# A nanobody meets a carboxypeptidase regulatory-like domain, one substitution at a time

The target is a carboxypeptidase regulatory-like domain-containing protein from Planctomycetia, and the stretch used here may be just one domain of it. The binder is a nanobody, a single antibody domain that usually grips its target through three loops, CDR1, CDR2 and CDR3.

Target sequence: MLAVGCGPKRDPNLPPTAPASGQVMYNGKPIDHGAVTLHPVGEGNPAVGALDENGKFTLSTYSRGDGAVLGPHKVTIDIPPPLDGIAAGEVLRVPRAYTDPATSPLSVEITADGRNDLQLVVEDP

Starting nanobody: QVQLVESGGGLVQAGGSLRLSCAASGFPIFVAIAAWYRQAPGKEREWVAAIWGFDDDTKYADSVKGRFTISRDNAKNTVYLQMNSLKPEDTAVYYCYVLYPDQYWGQGTQVTVSA

Predicted structure:
């Protein structure tokens, strides 16, 4: 029997992933726009999650909500070019180190049990 | 390789409509923050609309609210900008933008709105 009518099936050649979500705080406040990216140390695609108004994110890599590949990751935070309605003096910027996986002080481990609640804190140098 | 290909631009009279498309390859579009920016001659590039997140949250620049709609079709891996009630001041090159994990820009598509 074919799987017609079931949702999309994950390609079995892709590295395994586990659900992952979390929150980003900077100076005691959530980072309320932008994205968190998990860059795997091993093989696999990066996982990305957009930050909501409370700084919370849910990660996706290959399909919606599938999390991140298992194992260690370096974490970056990126703020897109300013959105309309944000004054120039209010533009949120994170320290540059957090925007490059080679320099980011943030590292996380993604485990298969799916209990990946990532509490991330950005600090000024 | 990440690629973004815009299409759908052109010449239209004021009050008309156009739909811009940004076909993405190399990654699933739903994992990215996607946006449209535009740049008119002699002006700086400005943000127009964005779509992101698990629930396809959207946000619009004040100048386009109620006239433009951003959407995405995950099956076609494509982001759209439906532009209605076009005005001459909407004339610009429109750029597709994504963040995944790096920032990527499309080549731009010209929209010209004649009086």
């Amino acid at each position: 029997m074919l799987a017609v009518g079931c949702g999309p099936k994950r390609d079995p050649n892709l590295p395994p992933t586990a659900p992952a979500s979390g929150q980003v705080m900077y100076n005691g406040k959530p980072i309320d726009h932008g994205a968190v990216t998990l860059h795997p140390v091993g093989e696999g695609n990066p996982a990305v999650g957009a930050l909501d108004e409370n700084g919370k994110f849910t990660l996706s890599t290959y399909s919606r909500g599938d999390g991140a590949v298992l194992g260690p990751h370096k974490v970056t935070i990126d703020i897109p070019p300013p959105l309309d309605g944000i004054a120039a003096g209010e533009v949120l910027r994170v320290p540059r180190a957090y925007t490059d996986p080679a320099t980011s002080p943030l590292s996380v481990e993604i485990t298969a049990d799916g209990r990946n609640d990532l509490q991330l804190v950005v600090e000024d140098p | 390789q990440v690629q973004l290909v815009e299409s759908g631009g052109g010449l239209v009279q004021a009050g008309g409509s156009l739909r811009l498309s940004c076909a993405a390859s190399g990654f699933p579009i739903f994992v990215a923050i996607a946006a449209w920016y535009r740049q008119a001659p002699g002006k700086e590039r400005e943000w127009v609309a964005a779509i992101w997140g698990f629930d396809d949250d959207t946000k619009y620049a004040d100048s386009v609210k109620g006239r433009f709609t951003i959407s995405r079709d995950n099956a076609k891996n494509t982001v759209y900008l439906q532009m209605n009630s076009l005005k001459p001041e909407d004339t610009a090159v429109y750029y597709c933008y994504v963040l995944y994990p790096d920032q990527y820009w499309g080549q731009g598509t010209q929209v010209t709105v004649s009086a």

Residue numbers simply count along each chain as shown, so they won't match standard antibody numbering.

## The site

The nanobody sits across a patch built from several strands and the loops beside them. The strands offer small or nonpolar residues such as the target's Ala35, Val48 and Ala50, along with the polar Thr37, His39 and Ser60 and the acidic Asp78. Around them lie three loop features: Pro46, the positively charged Arg64, and a proline-rich run from Pro80 to Pro82 that leads into Leu83 and Asp84.

In the starting model, CDR1 covers the strands and part of the Arg64 loop, CDR2 spans Ala50 and Arg64, and CDR3 reaches Pro46, Asp78 and the prolines. Some framework residues help too: the binder's Tyr37 and Trp105 both meet the target's Pro81.

Each step below tries one substitution on the best design so far, which we'll call the reference. Nobody has checked any of this at the bench; the structures and the outcomes alike are computed predictions.

## CDR2 and CDR3 against the strands

The first step is Gly53 to Asp, in CDR2. Glycine has no side chain, and here it makes only slight contact with the target's Ala50 and Arg64. Aspartate brings both bulk and a negative charge, close to a positively charged arginine.

Honestly, the Gly53 to Asp mutant looks like a big step backward in the predictions, so the starting design remains the reference. The model no longer places the binder reliably, which leaves no new contacts to interpret. A likely reason is that there is little room for a side chain here, and the nearby opposite charge doesn't make up for it.

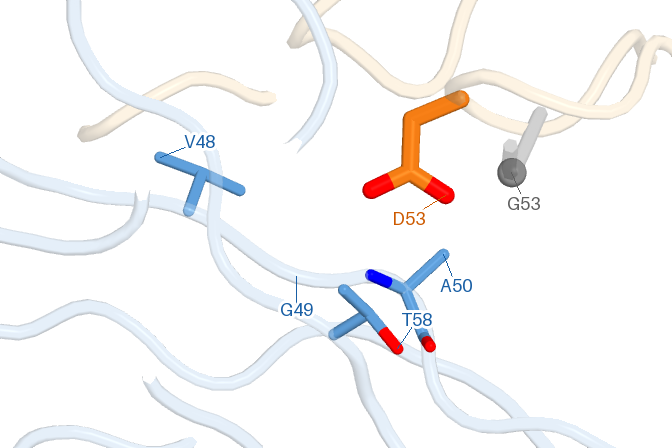
Close-up of Gly53 to Asp, laid onto the earlier design's pose, with the old residue in gray, the new one in orange and the target's Val48, Gly49, Ala50 and Thr58 in blue. In every panel, a dashed line is a polar contact in that particular model; the text counts only contacts that most of the models share.

Next comes Leu99 to Thr, in CDR3. The leucine is a greasy side chain resting against the target's Ala35 and Asp78. Threonine is smaller and carries a hydroxyl group.

Basically, Leu99 to Thr pushes predicted binding sharply downward, and the reference doesn't change. Once again the model can't settle on a dependable placement. The probable cost is the nonpolar surface that leucine was offering.

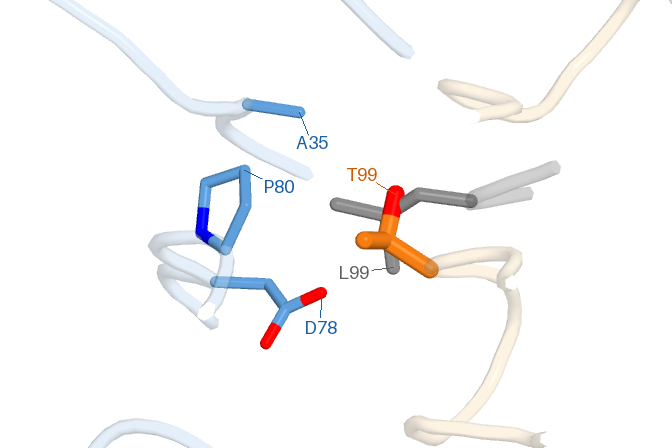
Close-up of Leu99 to Thr, with the target's Ala35, Asp78 and Pro80.

Two positions along, the third step is Pro101 to Val. The proline touches the target's Thr37, His39 and Pro46. Valine is also compact and nonpolar, but it lacks proline's closed ring.

The predicted grip of the Pro101 to Val variant on the target tightens by a large margin, and this design becomes the new reference. The contacts don't explain why. Val101 still meets Thr37 and Pro46 but no longer His39. Elsewhere, the binder's Tyr100 loses a hydrogen bond to the backbone of Pro46, and its Ala61 and Asp62 lose their contacts with Asp84. On paper the interface is thinner, yet the prediction is much stronger.

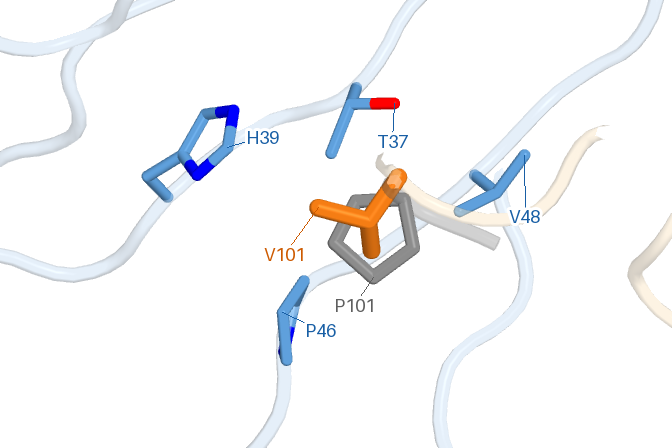
Close-up of Pro101 to Val, with the target's Thr37, His39, Pro46 and Val48.

## The Arg64 loop and the proline run

Back in CDR2, the next substitution is Phe54 to Trp. Phe54 lies against the target's Arg64 and Gly65, and its backbone hydrogen-bonds to Arg64. Tryptophan keeps the aromatic character and adds size.

The Phe54 to Trp variant is predicted to bind the target about as well, so Phe54 stays. Trp54 keeps all of those contacts and adds one with the target's Thr58. The extra surface seems to bring no clear benefit.

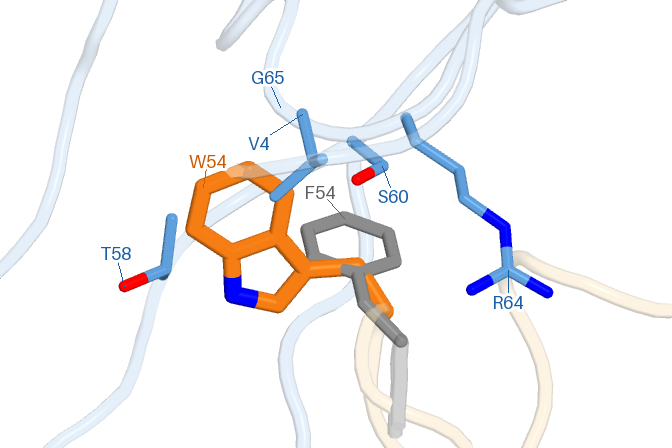
Close-up of Phe54 to Trp, with the target's Val4, Thr58, Ser60, Arg64 and Gly65.

The same position then takes Phe54 to Tyr. The old contacts are the ones just described, with Arg64 and Gly65, and the change amounts to adding one hydroxyl group to the ring.

If we introduce Phe54 to Tyr, what we should see is steady predicted binding, and the reference is unchanged. Tyr54 reproduces the phenylalanine's contacts. The added hydroxyl finds no hydrogen-bond partner on the target, which fits the flat result.

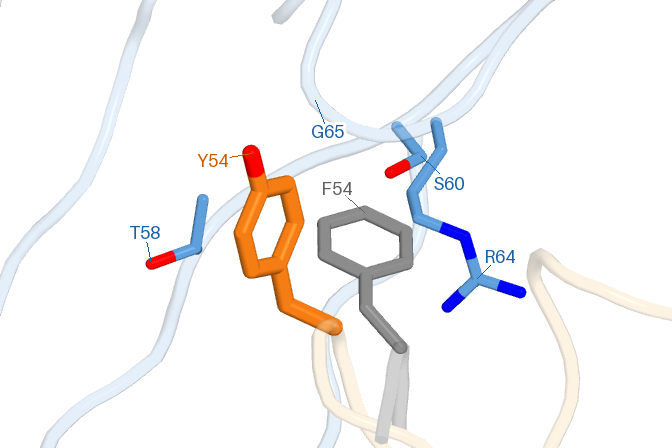
Close-up of Phe54 to Tyr, with the target's Thr58, Ser60, Arg64 and Gly65.

CDR3 is up again with Leu99 to Ser. As before, the leucine sits against the target's Ala35 and Asp78. Serine is small and polar, and could hydrogen-bond with the aspartate.

If the binder takes on Leu99 to Ser, its predicted engagement with the target will likely be severely impaired; Leu99 stays. The hydrogen bond to Asp78 does appear, and the binder's Gln103 adds another to the same residue. The contact with Ala35 is gone, though. Together with the threonine result, this suggests that polar contacts here can't replace leucine's nonpolar bulk.

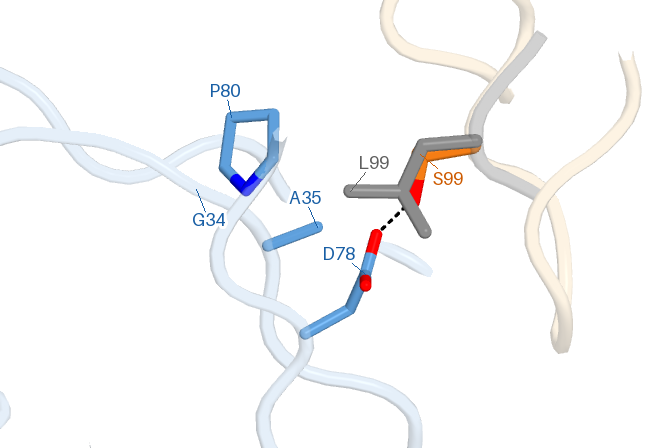
Close-up of Leu99 to Ser, with the target's Gly34, Ala35, Asp78 and Pro80.

A little earlier in the loop, the next step is Tyr97 to Trp. The tyrosine rests on the target's Pro80 and Pro81, and aromatic rings often pair well with proline. Tryptophan is a larger aromatic.

Honestly, the Tyr97 to Trp mutant looks like a step backward in the model, so Tyr97 is kept. Trp97 touches only Pro80. The binder's Tyr37 loses its contact with Pro81, including a hydrogen bond to the backbone there, and Trp105 lets go of Pro81 as well. A new contact between the binder's Phe30 and the target's Ser60 doesn't compensate. The larger ring may simply be too big for this crowded spot.

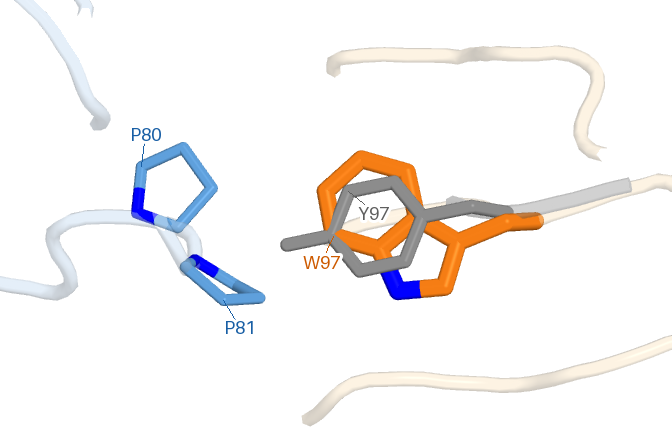
Close-up of Tyr97 to Trp, with the target's Pro80 and Pro81.

Phe54 returns with a more drastic change, Phe54 to Ser. This removes the ring that lies against the target's Arg64 and Gly65 and leaves a small polar side chain.

Basically, Phe54 to Ser pushes predicted binding nowhere, and the reference holds. Ser54 still touches Arg64, and the backbone hydrogen bond to that residue survives; only the Gly65 contact disappears. It seems the aromatic ring isn't contributing much.

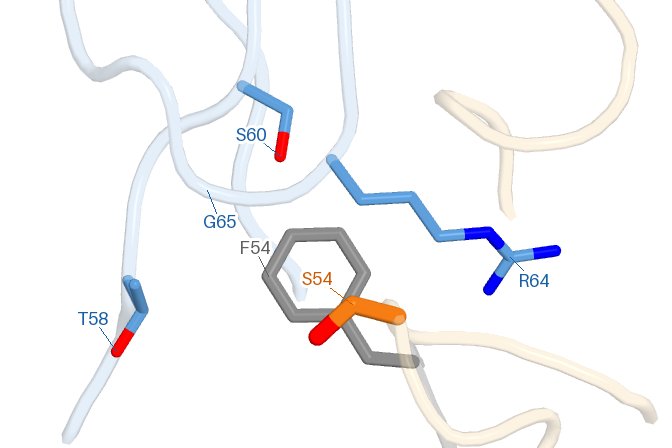
Close-up of Phe54 to Ser, with the target's Thr58, Ser60, Arg64 and Gly65.

The following step is Tyr97 to Arg. It takes the aromatic ring that sits on the target's Pro80 and Pro81 and puts a long, positively charged side chain in its place.

The predicted grip of the Tyr97 to Arg variant on the target loosens dramatically, and Tyr97 stays. The model finds no trustworthy placement for this binder. A charged side chain is probably a poor substitute for an aromatic one against two prolines.

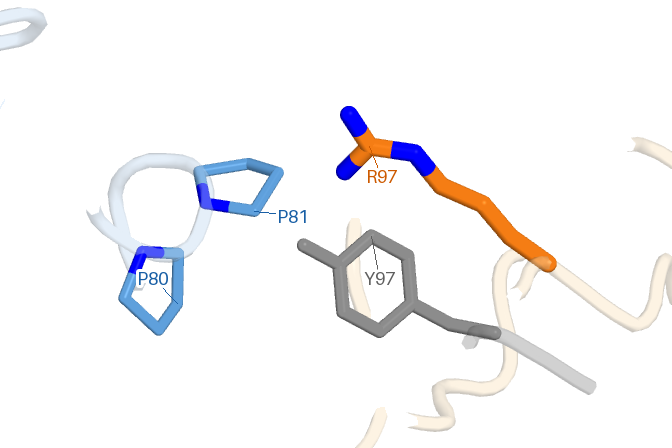
Close-up of Tyr97 to Arg, with the target's Pro80 and Pro81.

## Beside Pro46 and Arg64

Position 101 now holds valine, and the next substitution is Val101 to Lys. The valine touches the target's Thr37 and Pro46. Lysine is longer and positively charged.

The Val101 to Lys variant is predicted to bind the target worse, so valine remains in the reference. Lys101 keeps Pro46 but loses Thr37, while the binder's Phe54 picks up a contact with Thr58. A long charged chain is likely a poor match for the nonpolar surface of Pro46.

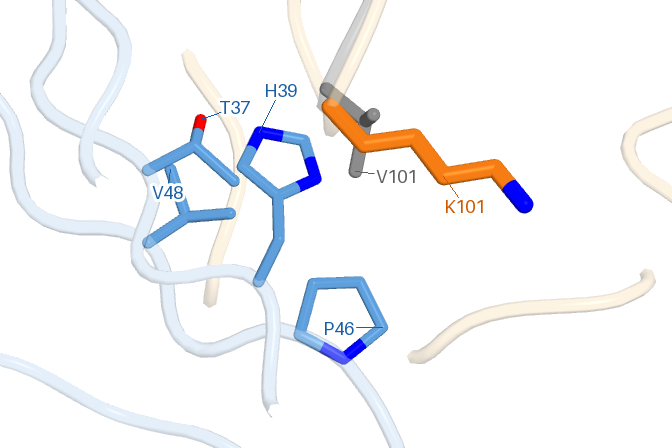
Close-up of Val101 to Lys, with the target's Thr37, His39, Pro46 and Val48.

In CDR2, Asp56 to Gln comes next. The starting model shows a salt bridge between Asp56 and the target's Arg64, but in the current reference the two make only marginal contact. Glutamine removes the negative charge and stays polar.

If we introduce Asp56 to Gln, what we should see is steady predicted binding, and Asp56 stays. Gln56 has no lasting contact with the target, and Phe54 loses its touch on Gly65. With so little contact to begin with, there was probably little to lose.

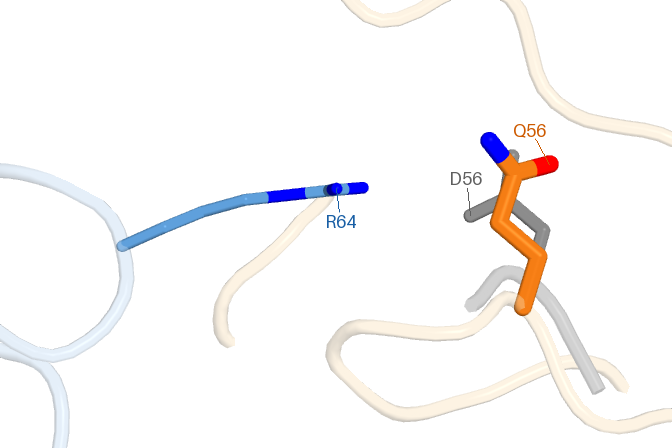
Close-up of Asp56 to Gln, with the target's Arg64.

Asp56 to Glu follows. It starts from the same marginal contact with the target's Arg64, but this time the negative charge is kept, on a slightly longer side chain.

If the binder takes on Asp56 to Glu, its predicted engagement with the target will likely be preserved, with no change of reference. Glu56 doesn't hold a lasting contact either. Keeping the charge seems to matter no more than removing it did.

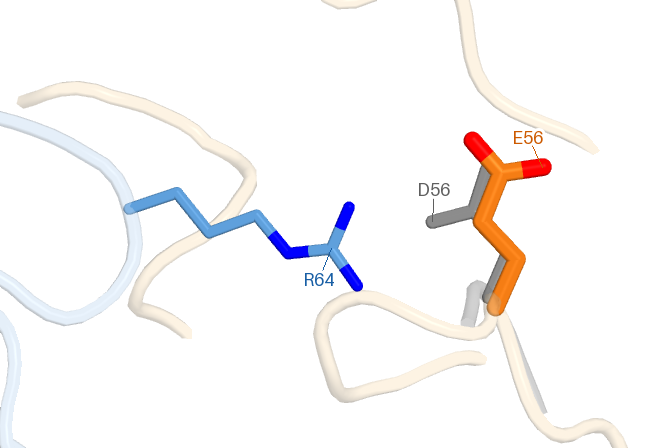
Close-up of Asp56 to Glu, with the target's Arg64.

Then comes Asp56 to Thr. The same faint contact with the target's Arg64 is at stake, and the replacement is short and uncharged.

Honestly, the Asp56 to Thr mutant looks like a wash in the predictions, and Asp56 remains. Thr56 makes no stable contact with the target. The neighboring Asp55 of the binder now forms a salt bridge with Arg64, while Phe54 loses its backbone hydrogen bond to that arginine. This swap of contacts may be why the balance barely moves.

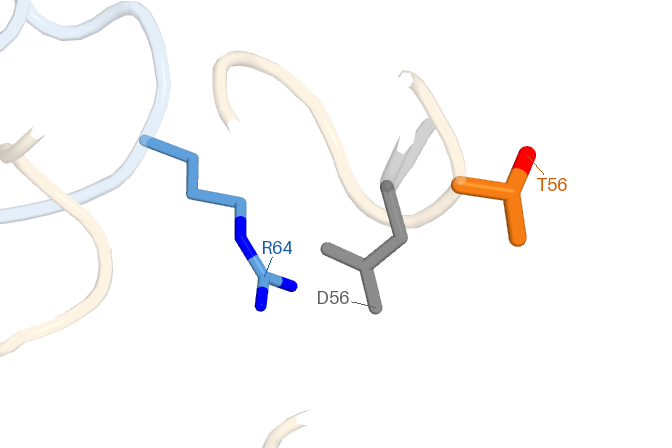
Close-up of Asp56 to Thr, with the target's Arg64.

## The strand face and its edges

CDR1 gets its turn with Ile33 to Leu. The isoleucine nestles against the target's Gly34, Ala35 and Ala50. Leucine has the same atoms and is just as greasy, but it branches at a different point.

Basically, Ile33 to Leu pushes predicted binding downward, so Ile33 stays. Leu33 keeps no steady contact with the target. Since size and polarity are matched, the difference in shape is the likely culprit.

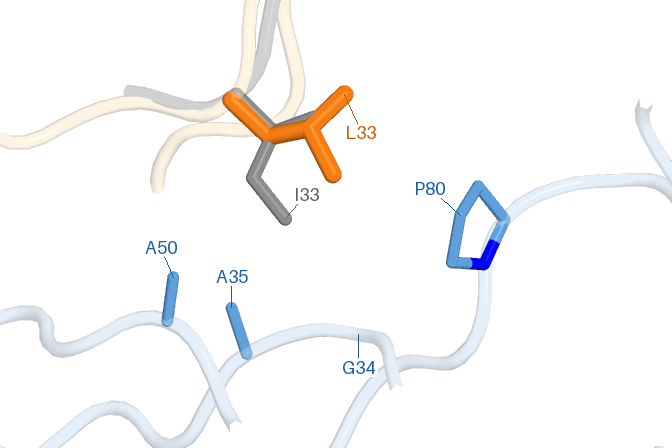
Close-up of Ile33 to Leu, with the target's Gly34, Ala35, Ala50 and Pro80.

Position 54 comes up once more, with Phe54 to Val. The phenylalanine still lies against the target's Arg64 and Gly65, and its backbone still hydrogen-bonds to Arg64. Valine is much smaller but stays nonpolar.

The predicted grip of the Phe54 to Val variant on the target tightens, and it becomes the new reference. The backbone hydrogen bond to Arg64 remains, the side chain's own contacts fall away, and the binder's Val31 gains a contact with the target's Val48. Serine was small too and brought no gain, so a side chain both compact and nonpolar may be what helps, though the contacts don't settle it.

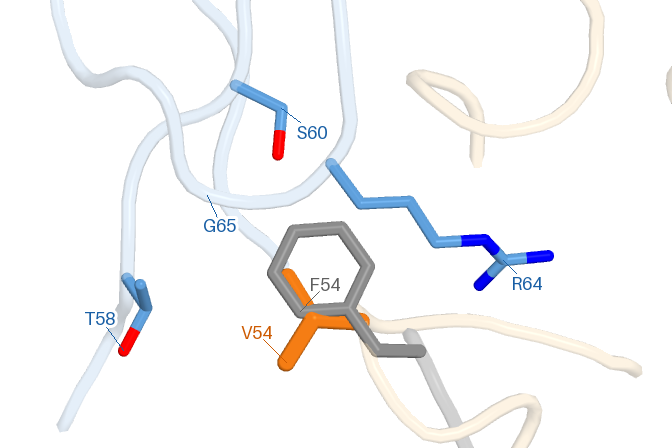
Close-up of Phe54 to Val, with the target's Thr58, Ser60, Arg64 and Gly65.

Finally, Val101 to Ala trims CDR3. In the current reference, Val101 touches only the target's Pro46. Alanine is smaller still, and also nonpolar.

The Val101 to Ala variant is predicted to bind the target better, and it replaces the reference. Ala101 keeps the contact with Pro46, and the binder's Tyr100 now rests against that proline too. The smaller side chain may leave more room for its neighbor.

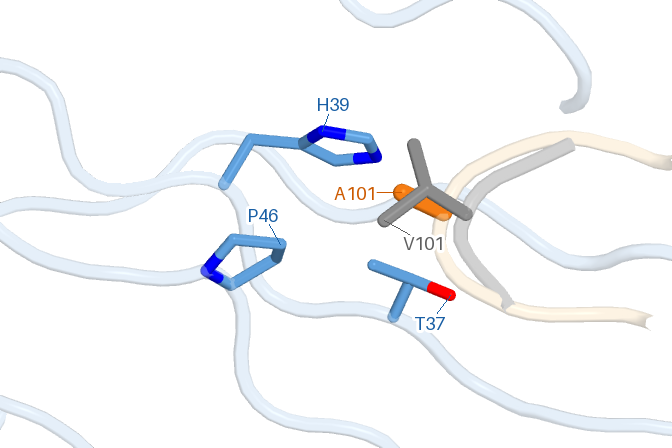
Close-up of Val101 to Ala, with the target's Thr37, His39 and Pro46.

## The design that results

The last reference is the best design overall. It differs from the start at two positions, with Val54 in place of Phe54 and Ala101 in place of Pro101, and it is predicted to bind far better than the starting design.

Final nanobody: QVQLVESGGGLVQAGGSLRLSCAASGFPIFVAIAAWYRQAPGKEREWVAAIWGVDDDTKYADSVKGRFTISRDNAKNTVYLQMNSLKPEDTAVYYCYVLYADQYWGQGTQVTVSA

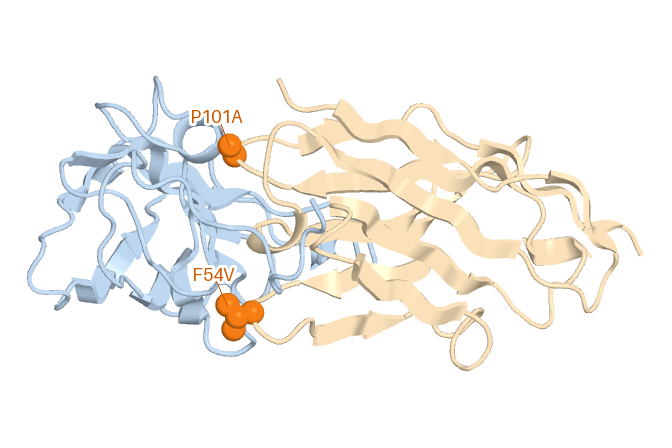
The whole final complex, with the target in pale blue, the binder in pale orange and the side chains that differ from the start as orange spheres.

## What this target wants from a binder

The predictions favor a greasy, well-fitted core. At position 99, leucine against the target's Ala35 and Asp78 looks hard to replace: both small polar substitutes fare much worse, even when one gains hydrogen bonds. At position 33, isoleucine is favored over leucine, so shape appears to count as well as greasiness.

The proline run favors tyrosine at position 97. A larger aromatic ring is predicted to weaken binding, and a positive charge to weaken it far more. The binder's Tyr37 and Trp105 share Pro81 with it, so a change at 97 can disturb them too.

Beside Pro46, position 101 favors a small nonpolar side chain. Alanine does better than valine, valine does much better than proline, and lysine is a step down from valine. The contacts explain only part of this order.

Near Arg64, the predictions are more forgiving. Position 54 accepts large aromatics or serine with little change, and only valine brings a gain. Position 56 tolerates the loss of its negative charge, so a salt bridge there, though present in the final model, doesn't look essential. Position 53 is the exception: glycine is strongly favored over aspartate, the only alternative tried, so adding a side chain there looks risky.

Overall, the predictions favor compact, nonpolar side chains that fit closely, and they advise against trading those contacts for polar or charged groups at the core.